# A helical minibinder against an actinomycete single-stranded DNA-binding protein

The starting design was a 65-residue, three-helix minibinder lying across the β-strands of its target, a single-stranded DNA-binding protein from Actinomycetes.

Target sequence: MSIPTQMSLVGFIASDPDLHFTTAGAEYLRVRVGVEQWRREVDGNFTKLDPTFHDMVAFESTARETYARFRKGDTFVASGYIHEYEVERRDGSSVIKEEFVARNIGHNVNKTAYEVQRRRLEPTAPAPQTSPATASPAVGF

Starting design: GIVYSEEDRELLRLLDELMERAKRRGNEEAFLDFFRLYDQIASSERDYSHEAIRRRIREILERSQ

The predicted pose of the binder on its target:
Amino acid sequence: MSIPTQMSLVGFIASDPDLHFTTAGAEYLRVRVGVEQWRREVDGNFTKLDPTFHDMVAFESTARETYARFRKGDTFVASGYIHEYEVERRDGSSVIKEEFVARNIGHNVNKTAYEVQRRRLEPTAPAPQTSPATASPAVGF
Amino acid sequence: GIVYSEEDRELLRLLDELMERAKRRGNEEAFLDFFRLYDQIASSERDYSHEAIRRRIREILERSQ
């Protein structure tokens, strides 16, 4: 059995996160993210390039928790996948777009100091499985 | 604010139901494809035709059946 992995994205929040609701009340978040770019030179040094910018989305509890814990400028590590889609415009032309769908996201410990508050610091009744709305986008779609 | 036509509202309601159905079935690809159609209608840019949206819905449904 191989180690199960997910694709990751490492970057920084490039716009104020914005939490949205569908008419049925489902939560989603849209945000621009930036990815630092570097060029490795022949002599082994690195030259910093301009960042590239991309769309990131999250759903349900991941959307809510990202909105609550991230601001523009914060660095992050996310796991998830790329969703590629076609947009047909009114004039009949089409464009291919892509977005990173975040299933998990956290602050980058190499860049940000933070404290962890553990939710089970004292015994409580187990939370109901309202957690289908929880972070796993595979179930939170 | 944005003013939605009756056809926009109809499509948004339909897409909400389709997104919820895809979620219940665990069909992540269908969920995302319906979401992008929803967002295309709900965004302020409004660069879409209703026929193209309906055609795409049919394609997604056929693929996910």
């Amino acid at each position: 059995m191989s180690i199960p992995t997910q694709m990751s994205l490492v970057g920084f929040i490039a716009s104020d996160p914005d939490l949205h609701f569908t008419t049925a009340g489902a939560e989603y978040l849209r945000v621009r993210v930036g990815v630092e770019q570097w060029r490795r030179e022949v002599d082994g040094n690195f030259t910093k390039l301009d960042p590239t910018f991309h769309d990131m989305v999250a759903f349900e509890s991941t959307a809510r928790e990202t909105y609550a814990r991230f601001r523009k400028g914060d660095t992050f590590v996310a796991s998830g996948y790329i969703h590629e889609y076609e947009v047909e415009r009114r004039d009949g032309s089409s464009v291919i777009k892509e977005e990173f769908v975040a299933r998990n996201i956290g602050h980058n410990v190499n860049k940000t100091a933070y404290e962890v508050q553990r939710r089970r610091l004292e015994p409580t009744a187990p939370a109901p499985q309202t957690s289908p709305a929880t972070a796993s986008p595979a179930v939170g779609f | 604010g944005i003013v939605y036509s009756e056809e926009d509202r109809e499509l948004l309601r339909l897409l909400d139901e389709l997104m919820e159905r895809a979620k219940r079935r665990g069909n992540e690809e269908a969920f995302l494809d319906f979401f992008r159609l929803y967002d295309q209608i709900a965004s302020s840019e409004r660069d879409y035709s209703h026929e193209a949206i309906r055609r795409r819905i049919r394609e997604i449904l056929e693929r996910s059946q």

Helix 2 supplied most of the interface, setting F31, L32 and F35 around the target's F59, with polar residues on either side. Helix 1 reached the target's T22–A24 turn and E60, while the loop after helix 2, together with helix 3, met the target's edge at E88–R90.

Every structure and binding effect here, however plausible, was computed and not measured. Each design was made from the best one so far, the template, and mutations always refer to the binder.

## The binder's loop and the central patch

All told, Y48W was predicted to bind the target about as well as the template. The loop tyrosine had only grazed the target's E88 and R90. The tryptophan's backbone hydrogen-bonded to R90, but binder Q40 lost its bond to the target's E88 backbone, perhaps an even trade. The template stayed.

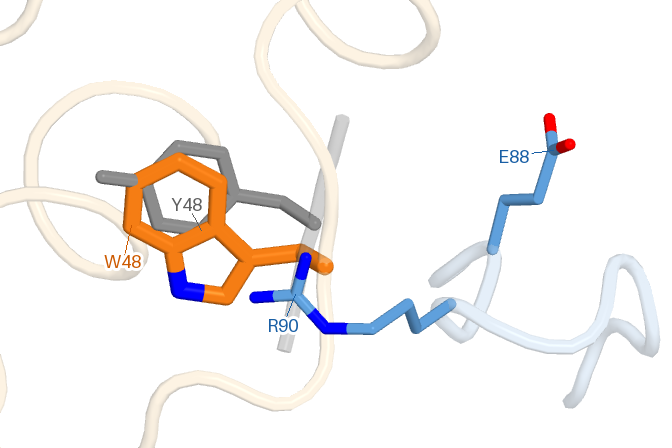
Y48W beside the target's E88 and R90, with the old side chain gray, the new one orange and target residues blue. Only one of the repeated predictions is pictured each time, with dashes for its possible hydrogen bonds; a bond that most other predictions lack is treated as absent in the text.

In simulations of the complex, L32E/F35W/Y48F was predicted to bind far less favorably than the template. It could not be placed reliably on the target. L32 had nestled among the target's F59, Y81, H83 and V101, where burying a carboxylate would probably be costly, though the added bulk at binder position 35 may also have mattered.

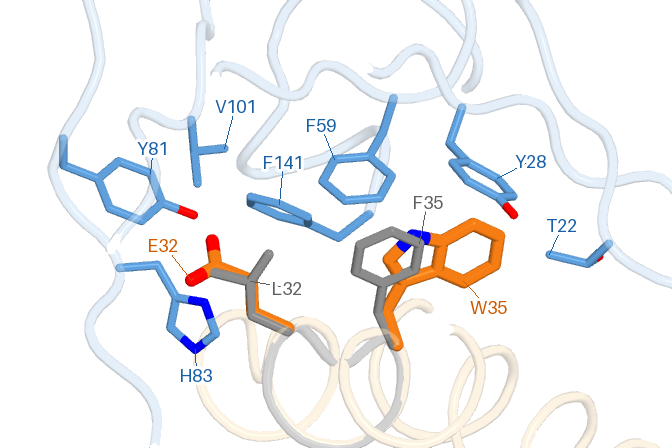
L32E and F35W, laid onto the earlier design's pose, near the target's Y28, F59, Y81, H83 and V101.

A52K, compared with the template, was predicted to reduce affinity. Like the alanine, this helix 3 lysine rested against the target's E88, and it formed no salt bridge despite their opposite charges. Binder Q40 and D47 lost contacts with the target's E88 and R89, suggesting that the longer chain disturbed its neighbors.

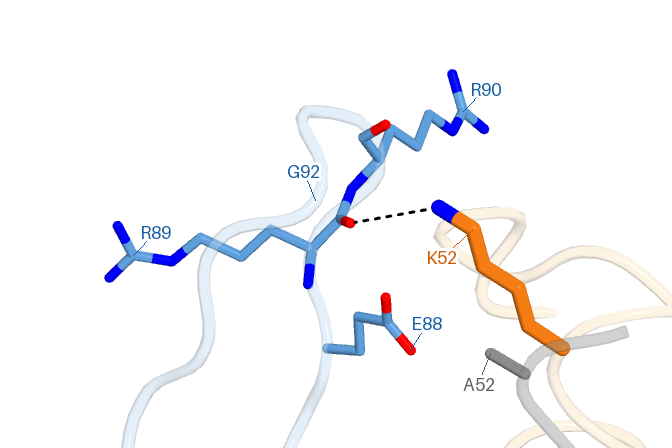
A52K with the target's E88, R89 and R90.

On balance, Y48E left modelled binding essentially unchanged and was not kept. The glutamate came closer than the tyrosine had, lying against the target's V87 and E88 and bonding to the E88 backbone. New polar contacts also formed with the target's Y28 and R30, but those with its terminal F141 disappeared.

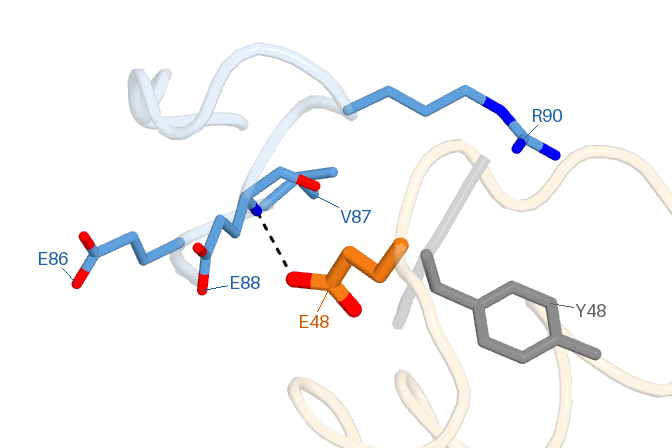
Y48E with the target's V87, E88 and R90.

In the simulated complex, D47E was computed to bind less favorably than the template. The aspartate had leaned on the target's R89 and hydrogen-bonded to the R90 backbone, whereas the glutamate only skimmed that stretch. Since the charge was unchanged, the extra methylene was the likely problem.

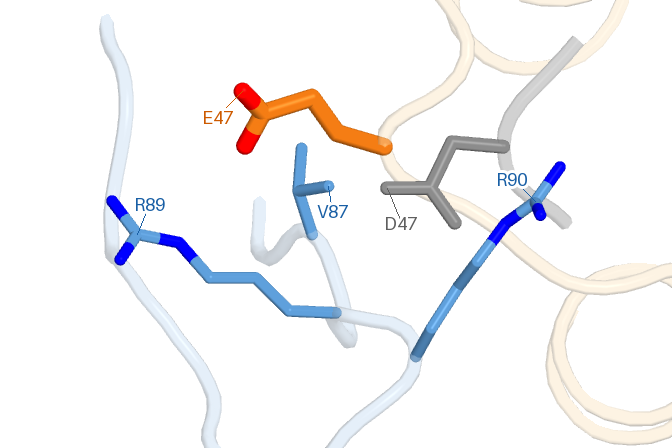
D47E with the target's V87, R89 and R90.

## The polar flanks of helices 1 and 2

Y38S was predicted to preserve affinity, and the template stood. The tyrosine had covered the target's T22 and bonded to its T23 backbone, while the serine made no lasting contact. The binder shifted, bringing its F31 against the target's A26, which may have offset some of the loss.

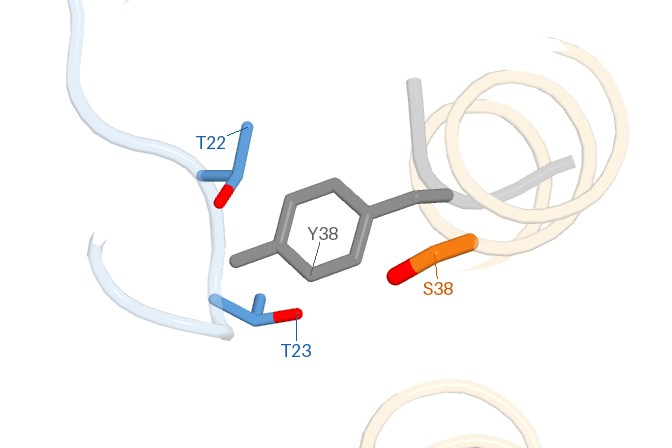
Y38S with the target's T22 and T23.

All told, R36N was predicted to bind more strongly, and it became the template. The arginine had formed a salt bridge with the target's E99 and lain against Y85. Asparagine kept the Y85 contact and hydrogen-bonded to both E99 and the target's R30. A shorter polar side chain probably suited this site of mixed charge better than a long cation near another arginine.

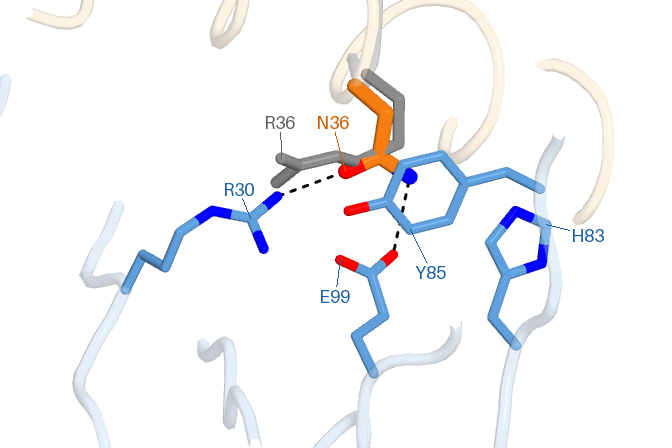
R36N among the target's R30, H83, Y85 and E99.

In simulations, Q40F was predicted to bind less favorably than the new template. The ring settled onto the target's V87, which the glutamine had only brushed, and binder D39 and D47 gained polar contacts. These apparent gains did not explain the outcome.

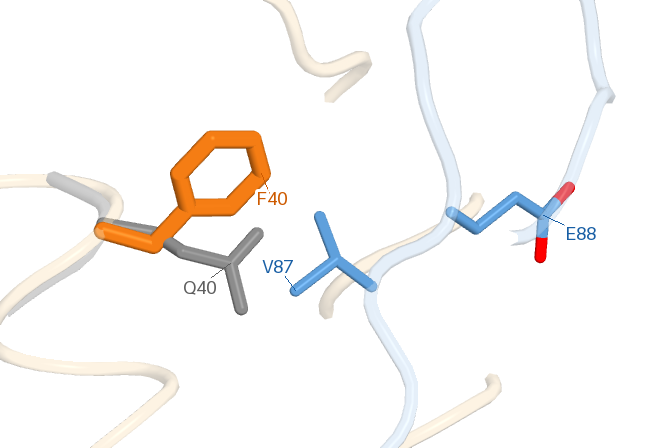
Q40F with the target's V87 and E88.

K23V, set against the template, was expected to lower affinity. Valine touched the target's A26 but could not replace the lysine's salt bridge to E60. The binder moved, and its D16 lost hydrogen bonds to the target's T22–A24 turn, so a long polar residue at 23 may have helped hold helix 1 in register.

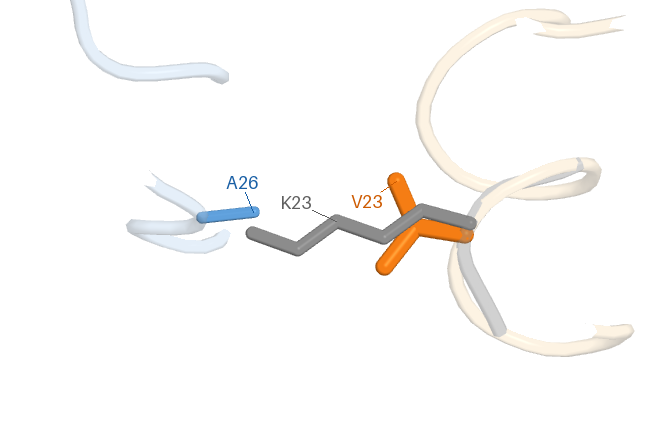
K23V near the target's A26, with the old binder laid onto the new pose.

Overall, D16R was computed to bind much more weakly. The aspartate had hydrogen-bonded to threonine side chains and backbone in the target's T22–A24 turn, but arginine hardly reached T23. The binder shifted, with L32 and F35 losing contact with the target's V101 and F59, respectively. A large cation at this turn seemed to dislodge the central patch too.

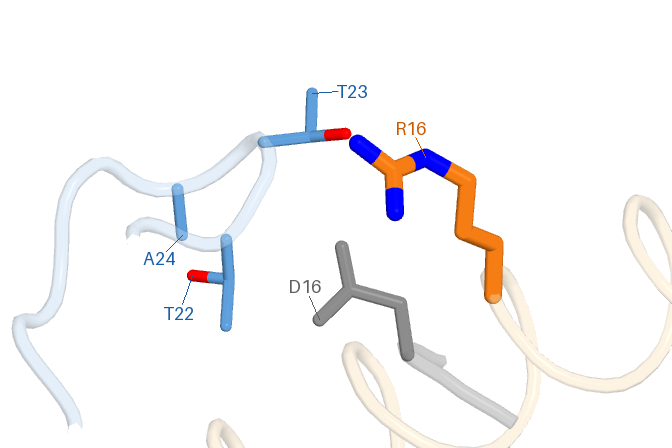
D16R with the target's T22, T23 and A24.

## The face of helix 2 and its neighbors

In the modelled complex, N36F was predicted to bind far less favorably than the template. No dependable binding arrangement emerged. Phenylalanine could not reproduce the asparagine's hydrogen bonds to the target's R30 and E99, and a bulky nonpolar ring was presumably a poor fit between those charges.

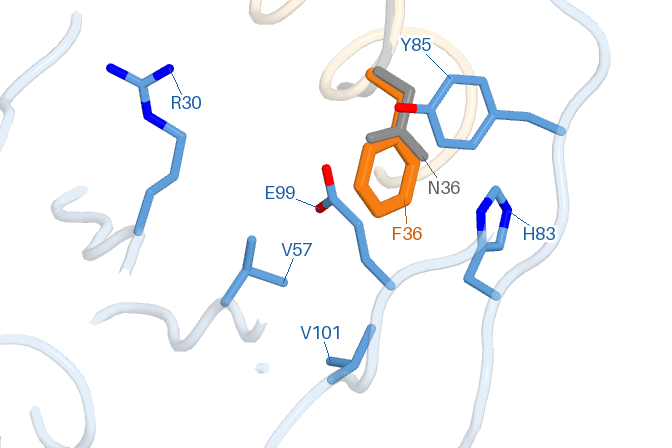
N36F with the target's R30, H83, Y85 and E99.

L32Q/Y38I/D47Y was predicted to reduce affinity sharply. The binder's position became uncertain. The mutations removed the leucine from the target's hydrophobic patch, along with side chains that had bonded to the target's backbone at T23 and R90, so no single change could be blamed.

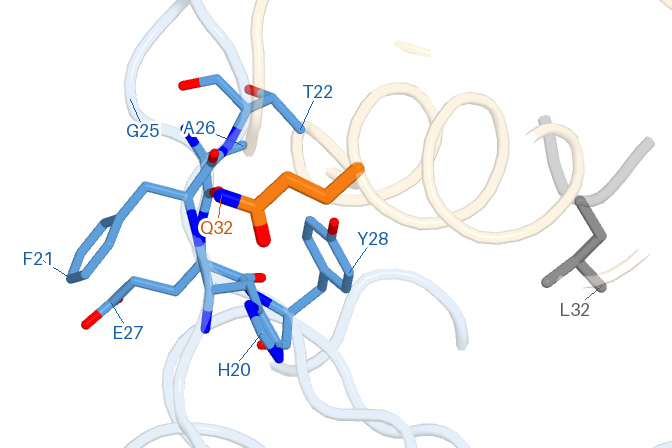
L32Q, with the variant laid onto the earlier design's pose and target residues including F21, T22, A26 and Y28.

Taken together, L12M/F31K/Y48F made no real difference to predicted binding and was not carried forward. Binder position 12 stayed peripheral, and 48 kept its backbone bond to the target's R90. The lysine gave up most of F31's contact with the target's F59 and F141, suggesting that this ring was dispensable, at least in this combination.

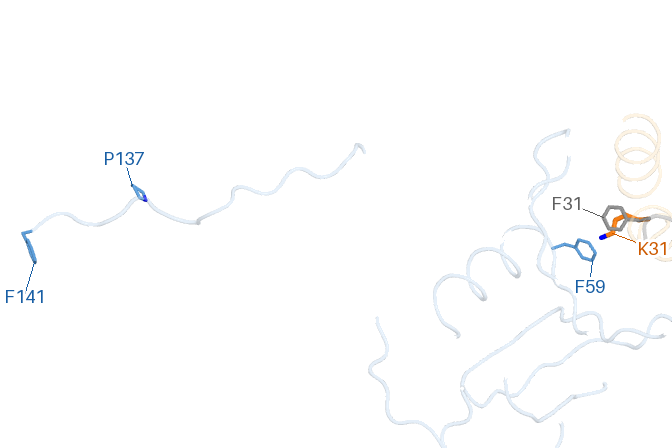
F31K with the target's F59, P137 and F141.

In simulations, K23Q/N36E/Y48F was computed to bind about as favorably as the template, which was retained. Q23 replaced the salt bridge to the target's E60 with a hydrogen bond, and F48 made only glancing contact. E36 formed a salt bridge with the target's R30 and a hydrogen bond with Y85, but sat near the like charge of E99. Attraction and repulsion may have roughly cancelled.

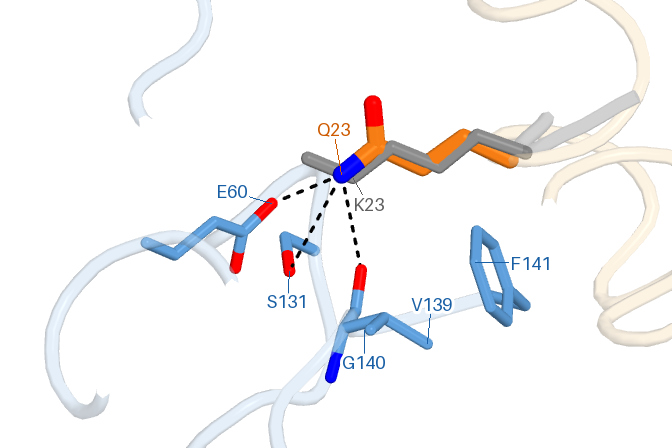
K23Q with the target's E60, G140 and F141.

Compared with the template, M19T/F31L/D33Y was predicted to lose a great deal of affinity. It found no convincing placement. Binder M19 had been marginal and F31 had already been replaced without evident cost, whereas D33 had hydrogen-bonded to the target's H83. That made the bulky tyrosine a suspect, though it was never tested alone.

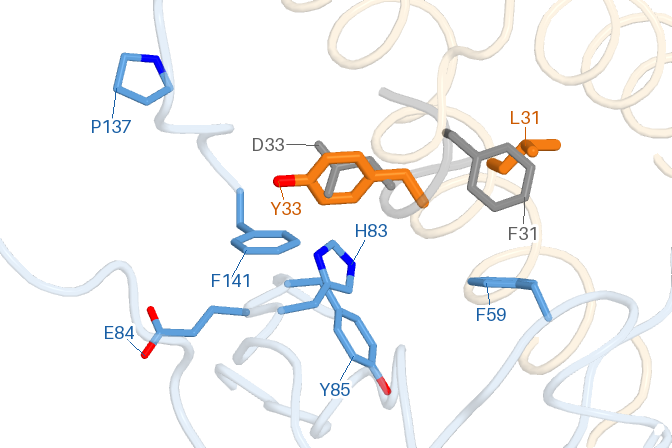
D33Y and F31L with the target's F59, H83, Y85 and F141.

All told, E28Y/L32W/Y38H was expected to bind far more weakly. Y28 in the binder lost the glutamate's bonds to the target's Y81 and R103, and H38 had no stable partner. W32 reached the target's V57 and A58 but no longer touched F59 or Y81. The whole binder shifted, possibly because tryptophan was too large for the leucine's site, although all three mutations could have contributed.

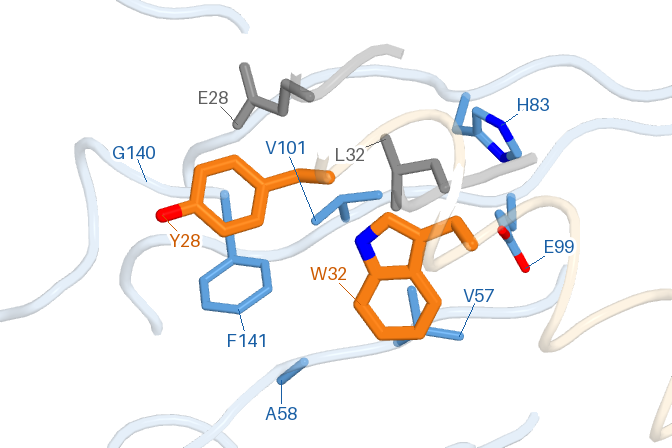
L32W and E28Y with the target's V57, A58, H83, V101 and F141.

In the simulated complex, D16A/D33N/Y48F was predicted to bind far more favorably, and it became the template. A16 gave up the aspartate's hydrogen bonds to the target's turn, N33 kept the bond to the target's H83, and F48 lost the backbone bond to R90. Binder M19 and Y38 gained packing against the target's T22 and Y28, respectively, while N36 exchanged the target's R30 for H83. Removing two carboxylates may have lowered the cost of shedding water on binding, but no mutation could be credited individually.

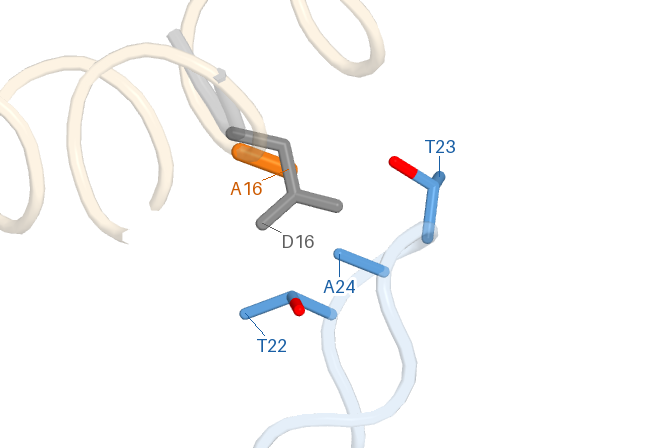
D16A with the target's T22, T23 and A24.

N36R/E45G/F48Y, compared with this template, was predicted to reduce affinity. Arginine restored the salt bridge to the target's E99 but lacked the bond to H83, and glycine removed E45's salt bridge to the target's K97. Y48 remained at the fringe. The result agreed with the earlier preference for asparagine at 36, without isolating it.

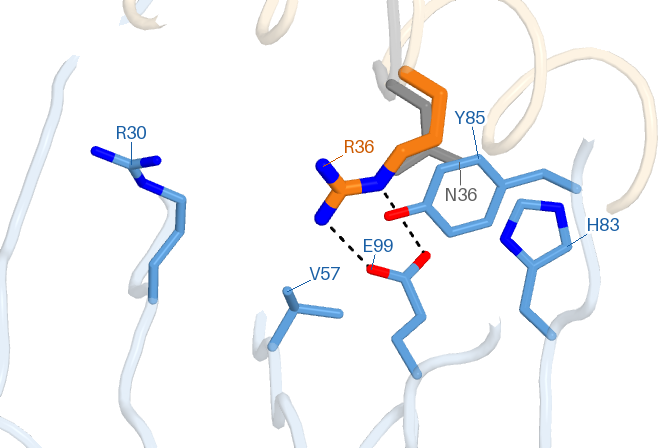
N36R among the target's R30, H83, Y85 and E99.

Overall, Y38D was computed to bind much more weakly. Aspartate hydrogen-bonded to the target's T23 but lost the ring's contacts with T22 and Y28, and binder F35 parted from the target's V57. Serine had been tolerated here, so the charge may have been the trouble, or the ring may have mattered more in this template.

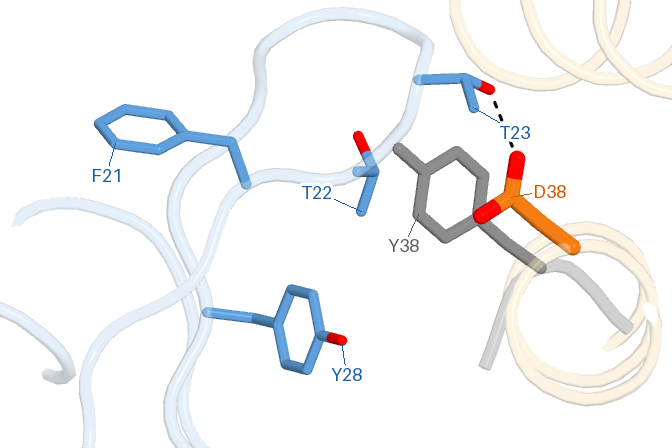
Y38D with the target's F21, T22, T23 and Y28.

## What the target wants from a binder

The best design overall was D16A/D33N/R36N/Y48F, predicted to bind far better than the start through a confidently modelled interface.

Final design: GIVYSEEDRELLRLLAELMERAKRRGNEEAFLNFFNLYDQIASSERDFSHEAIRRRIREILERSQ

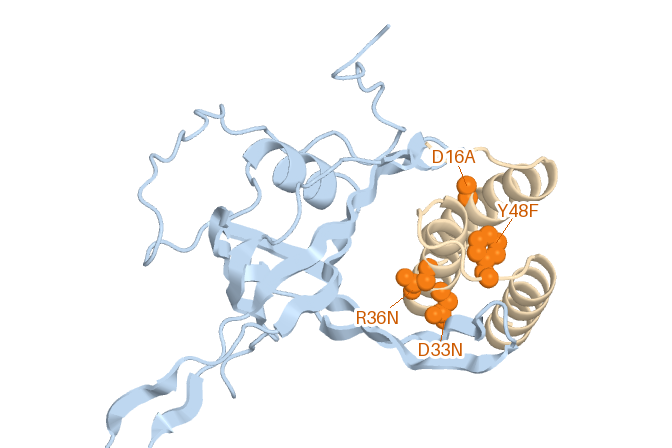
The whole final complex, with the target pale blue, the binder pale orange and side chains that differ from the start as orange spheres.

The predictions favored a hydrophobic center on helix 2, with L32 against the target's F59, Y81, H83 and V101, and F35 against its Y28, V57 and F59. Every design replacing L32 fared far worse, though each carried other mutations. Beside this center they favored modest polar side chains, most clearly asparagine at 36, near the target's H83, Y85 and E99. Alanine at 16, asparagine at 33 and phenylalanine at 48 were favored as a set.

Around the rim, the best model kept salt bridges from binder K23, E28, D39, E45 and R55 to the target's E60, R103, R30, K97 and E88, respectively. It also kept tyrosine at 38, a short aspartate at 47 and a small alanine at 52, while position 48 was permissive.

The predictions argued against arginine at 16, valine at 23, phenylalanine or arginine at 36, aspartate at 38 and phenylalanine at 40. Extra contacts alone were a poor guide to predicted binding, which seemed to depend more on side chains whose size and charge let helix 2 stay seated.